User: The target is a bacterial ABM domain-containing protein: MIARMWRGIATQERANEYVKHLQHSVFPELRQIDGFKGVYLLRRNSSEDIEFLVLTLWESMDAIRKFAGENPEVAVVAPTARALFREYDAEVKHFEIVLNL
The starting binder is an antibody Fv: VH: DVQLQESGPSLVKPSQTLSLTCSVTGDSVSRGVWSWIRKFPGNRLEYMGYVDHDGYTYYNPSLKSRISITRDTSKNQYYLDLNSVTTEDTATYYCANDDLDYWGQGTLVTVSA VL: DIVLTQSPATLSVTPGNSVSLSCRASQSIVIALHWYQQKSHESPRLLIKYASKRESGIPSRFRGRGRGTRFRLSINSVETEDFGMYFCQQDKKQPWTFGGGTKLEIK

Computed backbone of the complex, before any changes:
Amino acid sequence: MIARMWRGIATQERANEYVKHLQHSVFPELRQIDGFKGVYLLRRNSSEDIEFLVLTLWESMDAIRKFAGENPEVAVVAPTARALFREYDAEVKHFEIVLNL
Amino acid sequence: DVQLQESGPSLVKPSQTLSLTCSVTGDSVSRGVWSWIRKFPGNRLEYMGYVDHDGYTYYNPSLKSRISITRDTSKNQYYLDLNSVTTEDTATYYCANDDLDYWGQGTLVTVSA
Amino acid sequence: DIVLTQSPATLSVTPGNSVSLSCRASQSIVIALHWYQQKSHESPRLLIKYASKRESGIPSRFRGRGRGTRFRLSINSVETEDFGMYFCQQDKKQPWTFGGGTKLEIK
Repeated sequence: MIARMWRGIATQERANEYVKHLQHSVFPELRQIDGFKGVYLLRRNSSEDIEFLVLTLWESMDAIRKFAGENPEVAVVAPTARALFREYDAEVKHFEIVLNL
Repeated sequence: DVQLQESGPSLVKPSQTLSLTCSVTGDSVSRGVWSWIRKFPGNRLEYMGYVDHDGYTYYNPSLKSRISITRDTSKNQYYLDLNSVTTEDTATYYCANDDLDYWGQGTLVTVSA
Repeated sequence: DIVLTQSPATLSVTPGNSVSLSCRASQSIVIALHWYQQKSHESPRLLIKYASKRESGIPSRFRGRGRGTRFRLSINSVETEDFGMYFCQQDKKQPWTFGGGTKLEIK
């Protein structure tokens, strides 16, 4: 199983809009992809900003490529979501899950 | 295809407000993000700000309270207002879509007494 | 603000030869670097996103590379239609910024 990790920093005012974007536009699409196994949306306050970490779980890199295309290290961020962030990771990281309890 | 076209005066006096219109065809200003960018003499580009589908705005801190970006969804247009201009605001002004892959032709605005 | 420094300011080349344009960022932008072309009397045209991803319809002679703070745009076998201004742009962190440009001109 593979974990895919993306990070972005939004303002306090825009943070709830990002959560709604993921719930409405992104997570429903992910659920339709064969090999998608789950998602964690994490947030952390940092002064006037909110840091988000999106951790998606997948059977394989082939399953990820159904979502992210041929260059899976490039983030999949809609322009309207991109605008919500003061700073974001344009590159995502993938991890093999070696233990799960 | 998306097309954007800037319109407005080509000459503005110092201390006045520079006002421009971007007319959009082939897409709706009620969706996405709609930007203003300017190019100074000497080819320096500056991202000025945007208005998004909810009417939320972002402004470059360099422009602070001088800038206002608004939209009229019924006319499929969005607007730039830049207050208290000086000769340093002389530039070619572009409107652009959210990916910055469709730009207007640009309009030169000269600030001169 | 993240400053993008482009070099050289002007690059003279004979059509058919190859060139490489430099863009340097004042802090790491990882791969959030994009390249634009602007010919005389035209609006900017997006060539490359995310350091190396050519946009649809962009000829393969255009190739971007780099990450972190150092980026290059290569043009193999320059054609007469390639002359004009080239800008790099970052969207890693607001405010989004552009480089000062490189003018590609006929030798």
Where do they meet?

Advisor: The heavy chain covers a helical patch of the target around R14, E17, P79, T80 and A83. The light chain reaches target R82 and follows the strand and loop from R86 to E91. Binder residues are marked heavy or light and numbered sequentially along each chain. Every structure and binding outcome here comes from computation, not experiment.

User: With the starting design as the reference, what do heavy H53Y and light K92N do?

Advisor: Predicted binding is reduced. In the reference, heavy H53 rests against target T80, while light K92, in CDR-L3, forms salt bridges with target E87 and D89 and hydrogen bonds with the Y88 backbone. Asparagine lacks the charge for those bridges, which may matter, but the variant cannot be placed reliably and neither edit can be singled out.

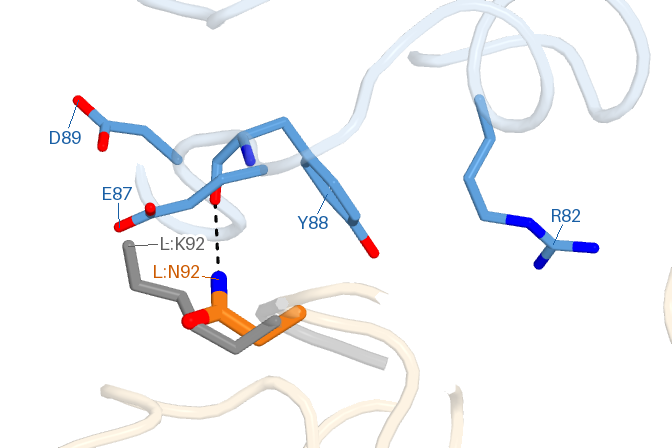
Light K92N beside target E87, Y88 and D89, with the old side chain gray, the new one orange and target residues blue. In every panel, a dashed line is a polar contact in that particular model; only those that persist from model to model count as bonds in the text.

User: What about light K92Q with light Q94N?

Advisor: Predicted affinity decreases sharply, so the reference stays. Light 92 again loses its charge. Light Q94, which lies against target R86 and shares a backbone hydrogen bond with it, becomes shorter. Together these might loosen the hold of CDR-L3 on the target strand, though there is no dependable model of the new contacts.

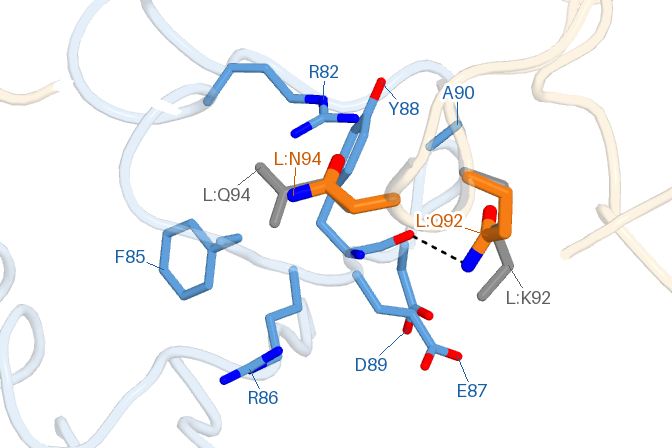
Light K92Q and Q94N along the target stretch from F85 to A90.

User: How do heavy Y56W and light W96E fare?

Advisor: They are expected to hurt a great deal and are dropped. Heavy Y56, in CDR-H2, leans on target R14, and light W96 just grazes target R82. The variant's position is uncertain. A bulkier ring may fit poorly by R14, or replacing tryptophan with a charged group may disturb a position that usually helps the heavy and light chains fit together.

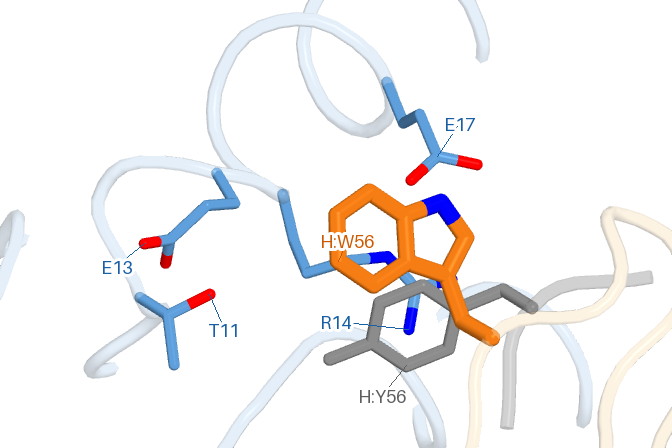
Heavy Y56W near target E13, R14 and E17.

User: And heavy D98M, heavy D99N and light K92Y?

Advisor: This set is predicted to destabilize the complex severely. In CDR-H3, heavy D98 sits against target P79 and heavy D99 brushes it. Both lose their charge, as does light K92 beside the target's acidic residues. Lost electrostatic pairing is plausible, but no trustworthy structure emerges to show it. The starting design remains the reference.

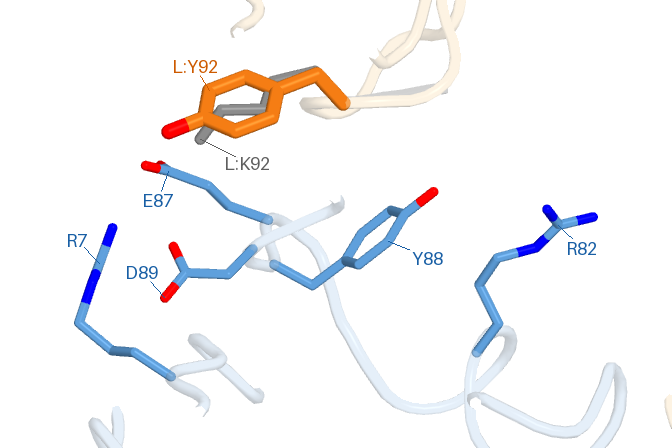
Light K92Y with target R82, E87, Y88 and D89.

User: The next trial combines light V30E, S52K and Q94I. What happens?

Advisor: Predicted binding is improved, and this becomes the reference. In CDR-L1, light E30 keeps valine's contact with target E91 and adds a hydrogen bond to the backbone of target A90. That bond may outweigh the cost of placing an acid near target D89 and E91. Light I94 preserves both the packing and the backbone bond with target R86, while light 52 makes no lasting target contact before or after. This trial alone cannot divide the credit.

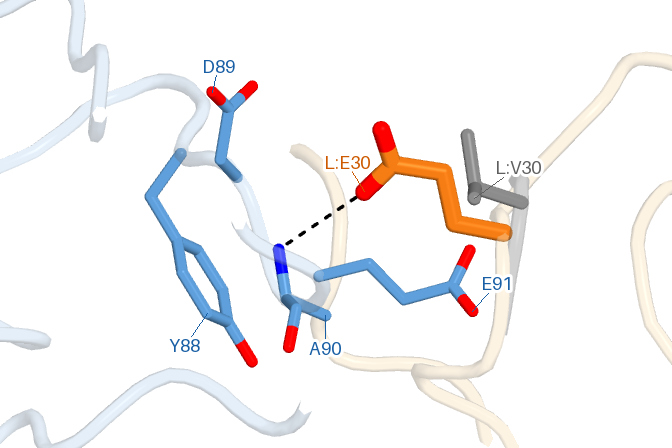
Light V30E beside target D89, A90 and E91.

User: What comes of heavy R31T with heavy Y50F?

Advisor: Predicted affinity increases, and both edits are carried forward. Heavy 31, in CDR-H1, has no stable contact with the target in either form. Heavy F50, in CDR-H2, still rests on target A83 but gives up tyrosine's hydrogen bond to that residue's backbone. The bond seems dispensable, yet the contacts do not explain the gain.

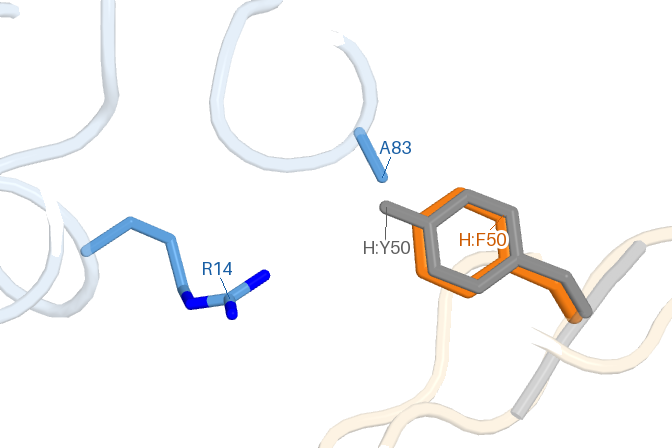
Heavy Y50F with target R14 and A83.

User: What if light Y50S and light D91S are made together?

Advisor: Predicted binding is greatly reduced, so neither is kept. In the current reference, light Y50 only skims target R82 and Y88. Light D91 presses against both, forming a salt bridge with R82 and a hydrogen bond with Y88. A short, neutral serine cannot replace that bridge, making light D91S the likelier cause, although the edits are not separated and the new arrangement is unresolved.

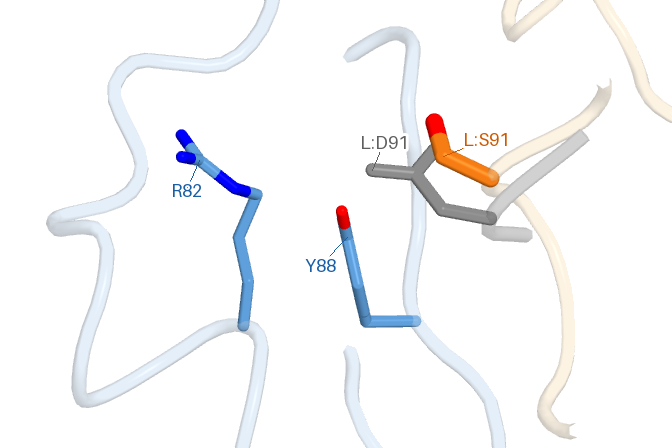
Light D91S beside target R82 and Y88.

User: How about heavy D52Y alone?

Advisor: It is predicted to stabilize the complex and joins the reference. The aspartate in CDR-H2 forms a salt bridge with target R14. Tyrosine instead lies against target E17, T80, A83 and L84 and hydrogen bonds to the T80 backbone. Heavy D54 takes over the bridge to R14, while heavy H53 loses a hydrogen bond to E17. The gain probably comes from covering a partly nonpolar helical surface with a ring while R14 still has an acidic partner.

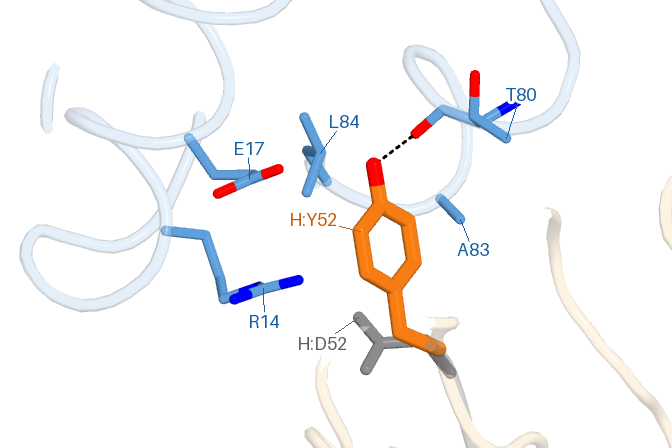
Heavy D52Y among target R14, E17, T80, A83 and L84.

User: What do heavy Y56F and light A32L do?

Advisor: They are expected to hurt substantially, and the reference stands. Heavy F56 keeps the ring's contacts with target E13 and R14. Light L32 fits against target Y88 and A90, which alanine hardly reaches, but its neighbours change. Light E30 shifts its packing from target E91 to A90 and loses its hydrogen bond to the E91 backbone, and light I31 loses contact with A90. Leucine may crowd CDR-L1, though the missing hydroxyl at heavy 56 could also contribute.

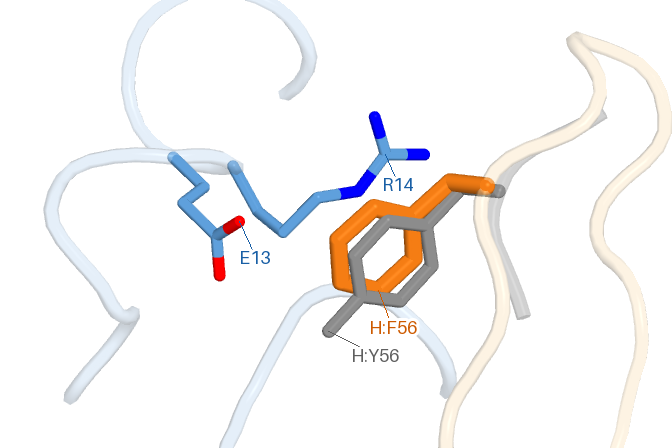
Heavy Y56F next to target E13 and R14.

User: And light D91Y by itself?

Advisor: Predicted affinity decreases, so aspartate stays. Tyrosine still touches target R82 and makes a backbone hydrogen bond with target Y88, but the salt bridge and the packing against Y88 disappear. Nearby, light K92 loses its backbone pairing with Y88, and light E30 its bond to the target E91 backbone. Along with the serine trial, this suggests that a compact acid suits the spot facing R82.

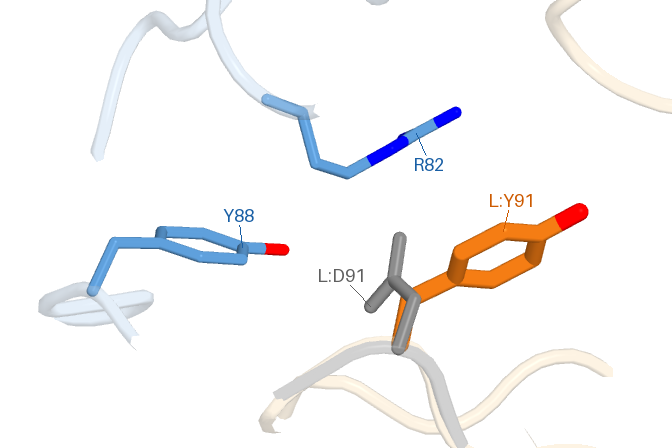
Light D91Y with target R82 and Y88.

User: What is the effect of heavy Y56Q?

Advisor: It is predicted to destabilize the complex and is set aside. Glutamine scarcely reaches target E13 and R14, where tyrosine lies snugly, and heavy D54 loses its salt bridge to R14. New hydrogen bonds, from heavy H53 to target E17 and from the heavy T57 backbone to R14, apparently do not compensate. Tyrosine's packing seems useful, though the earlier trials give no assurance that another ring would serve.

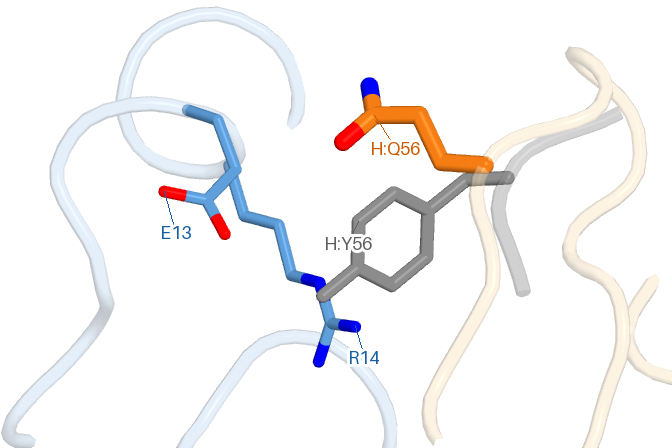
Heavy Y56Q beside target E13 and R14.

User: How does the combination of heavy D54R, light I94Q and light W96L compare?

Advisor: Predicted binding is reduced, leaving the reference as it is. Reversing the charge at heavy 54 removes the bridge to target R14 and puts arginine near the positive target K20. Light L96 loses tryptophan's contact with target A83, while light Q94 holds target R86 much as isoleucine does. Heavy Y52 also comes away from A83, and light D91 packs less against target R82. The contacts point toward heavy 54 and light 96 without isolating either.

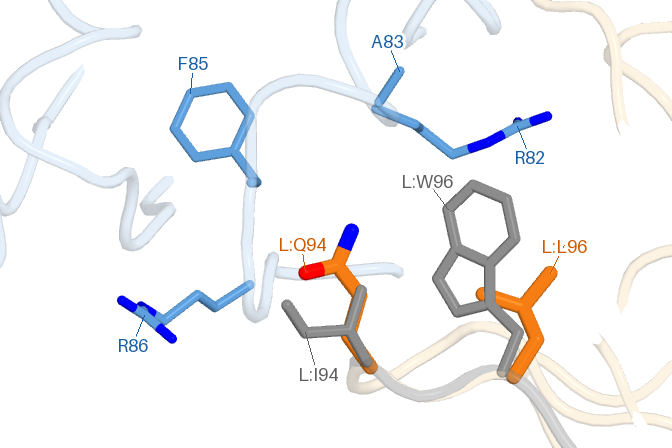
Light I94Q and W96L near target R82, A83, F85 and R86.

User: What does heavy G32A do?

Advisor: Predicted binding is essentially unchanged, and glycine is retained. Either residue at this CDR-H1 position makes only glancing contact with target T80, so the added methyl group seems to find little to grip or to clash with.

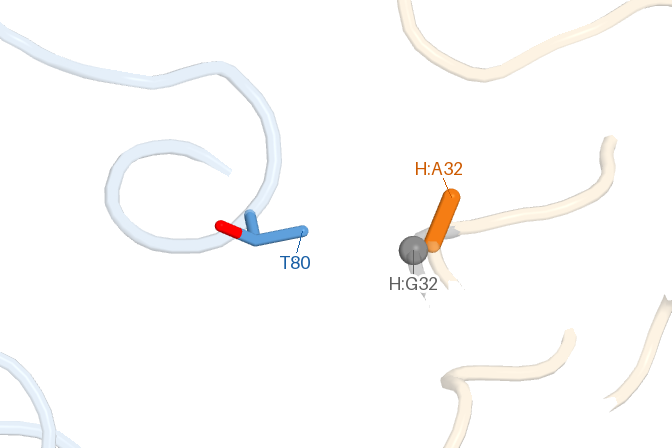
Heavy G32A near target T80.

User: And heavy D99E?

Advisor: Predicted affinity stays about level, so the edit is not adopted. In this reference, heavy D99 lies against target P79 and forms a salt bridge with target R82. The longer glutamate keeps the packing but loses the bridge, suggesting that this particular bridge adds little, perhaps because light D91 already pairs with R82.

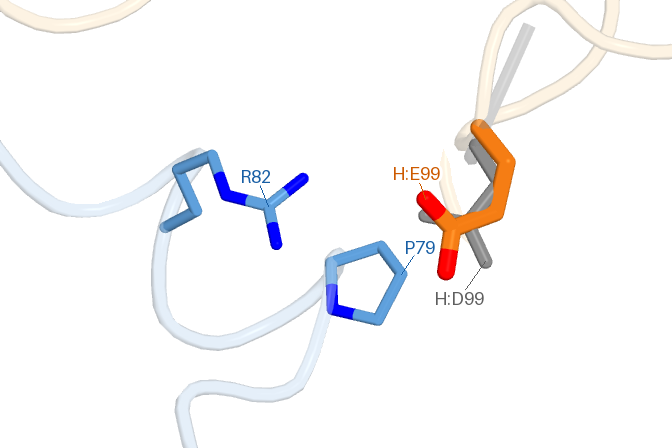
Heavy D99E with target P79 and R82.

User: What happens with heavy Y52R, heavy D99A and light W96F?

Advisor: Predicted affinity decreases steeply, and none is kept. Heavy R52 retains the hydrogen bond to the target T80 backbone and gains a salt bridge with target E17, but it gives up tyrosine's broad packing and sits near the positive target R14. Heavy A99 loses touch with target P79 and R82. Light F96 contacts R82 instead of target A83, and heavy V33 also leaves A83. Uncovering the patch around A83 is a plausible cause, with no single edit shown to be responsible.

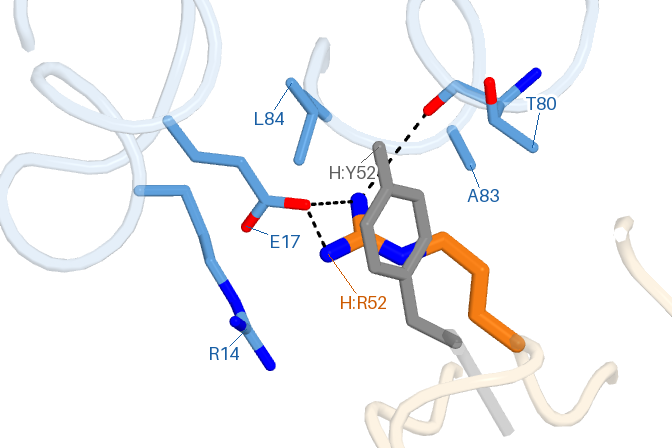
Heavy Y52R among target R14, E17, T80, A83 and L84.

User: What about light E30V, which restores the starting residue?

Advisor: It is expected to hurt, so glutamate stays. Valine still contacts target E91 and avoids the crowding of negative charges, but it cannot make glutamate's hydrogen bonds to the backbone of target A90 and E91. Light Y50 gains contacts with target V74 and A90, and light K92 regains a bridge to target D89, evidently without making up the difference. This single edit supports a contribution from light E30, probably through those hydrogen bonds.

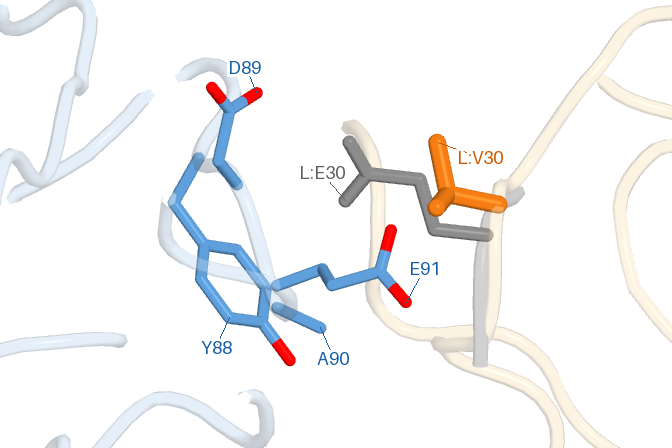
Light E30V beside target D89, A90 and E91.

User: Which design is best overall?

Advisor: It carries heavy R31T, Y50F and D52Y with light V30E, S52K and Q94I, and its predicted binding is greatly improved over the start, with a confidently modelled interface.

Its sequence is: VH: DVQLQESGPSLVKPSQTLSLTCSVTGDSVSTGVWSWIRKFPGNRLEYMGFVYHDGYTYYNPSLKSRISITRDTSKNQYYLDLNSVTTEDTATYYCANDDLDYWGQGTLVTVSA VL: DIVLTQSPATLSVTPGNSVSLSCRASQSIEIALHWYQQKSHESPRLLIKYAKKRESGIPSRFRGRGRGTRFRLSINSVETEDFGMYFCQQDKKIPWTFGGGTKLEIK

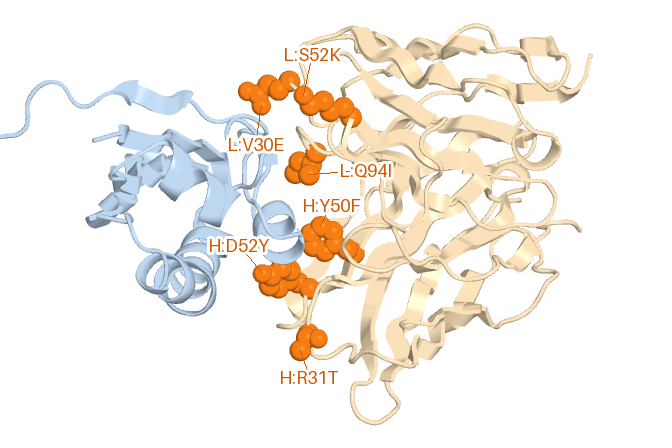
The whole final complex, with the target pale blue, the binder pale orange and side chains that differ from the start as orange spheres.

User: What does this target want from a binder?

Advisor: On the helical patch, the predictions favor aromatic cover. Heavy Y52 spans target E17, T80, A83 and L84, with heavy V33, heavy F50 and light W96 also gathered around A83. Heavy Y56 lies over target E13 and R14, and heavy D54 supplies an acid for R14.

Toward the strand and loop, they favor a compact acid at light 91 for target R82 and Y88, and glutamate at light 30 for the backbone of target A90 and E91, despite the acids nearby. Light K92 and I94 pair with the target strand through their backbones. Glutamine keeps that pairing at light 94, whereas every combination replacing light K92 lowers predicted affinity.

Small changes at heavy 32 and 99 appear tolerated. Single edits argue against tyrosine at light 91, glutamine at heavy 56 and valine at light 30. With less certainty, because the edits come in groups, the predictions also disfavor arginine at heavy 52 or 54, extra bulk at light 32 and replacing light W96.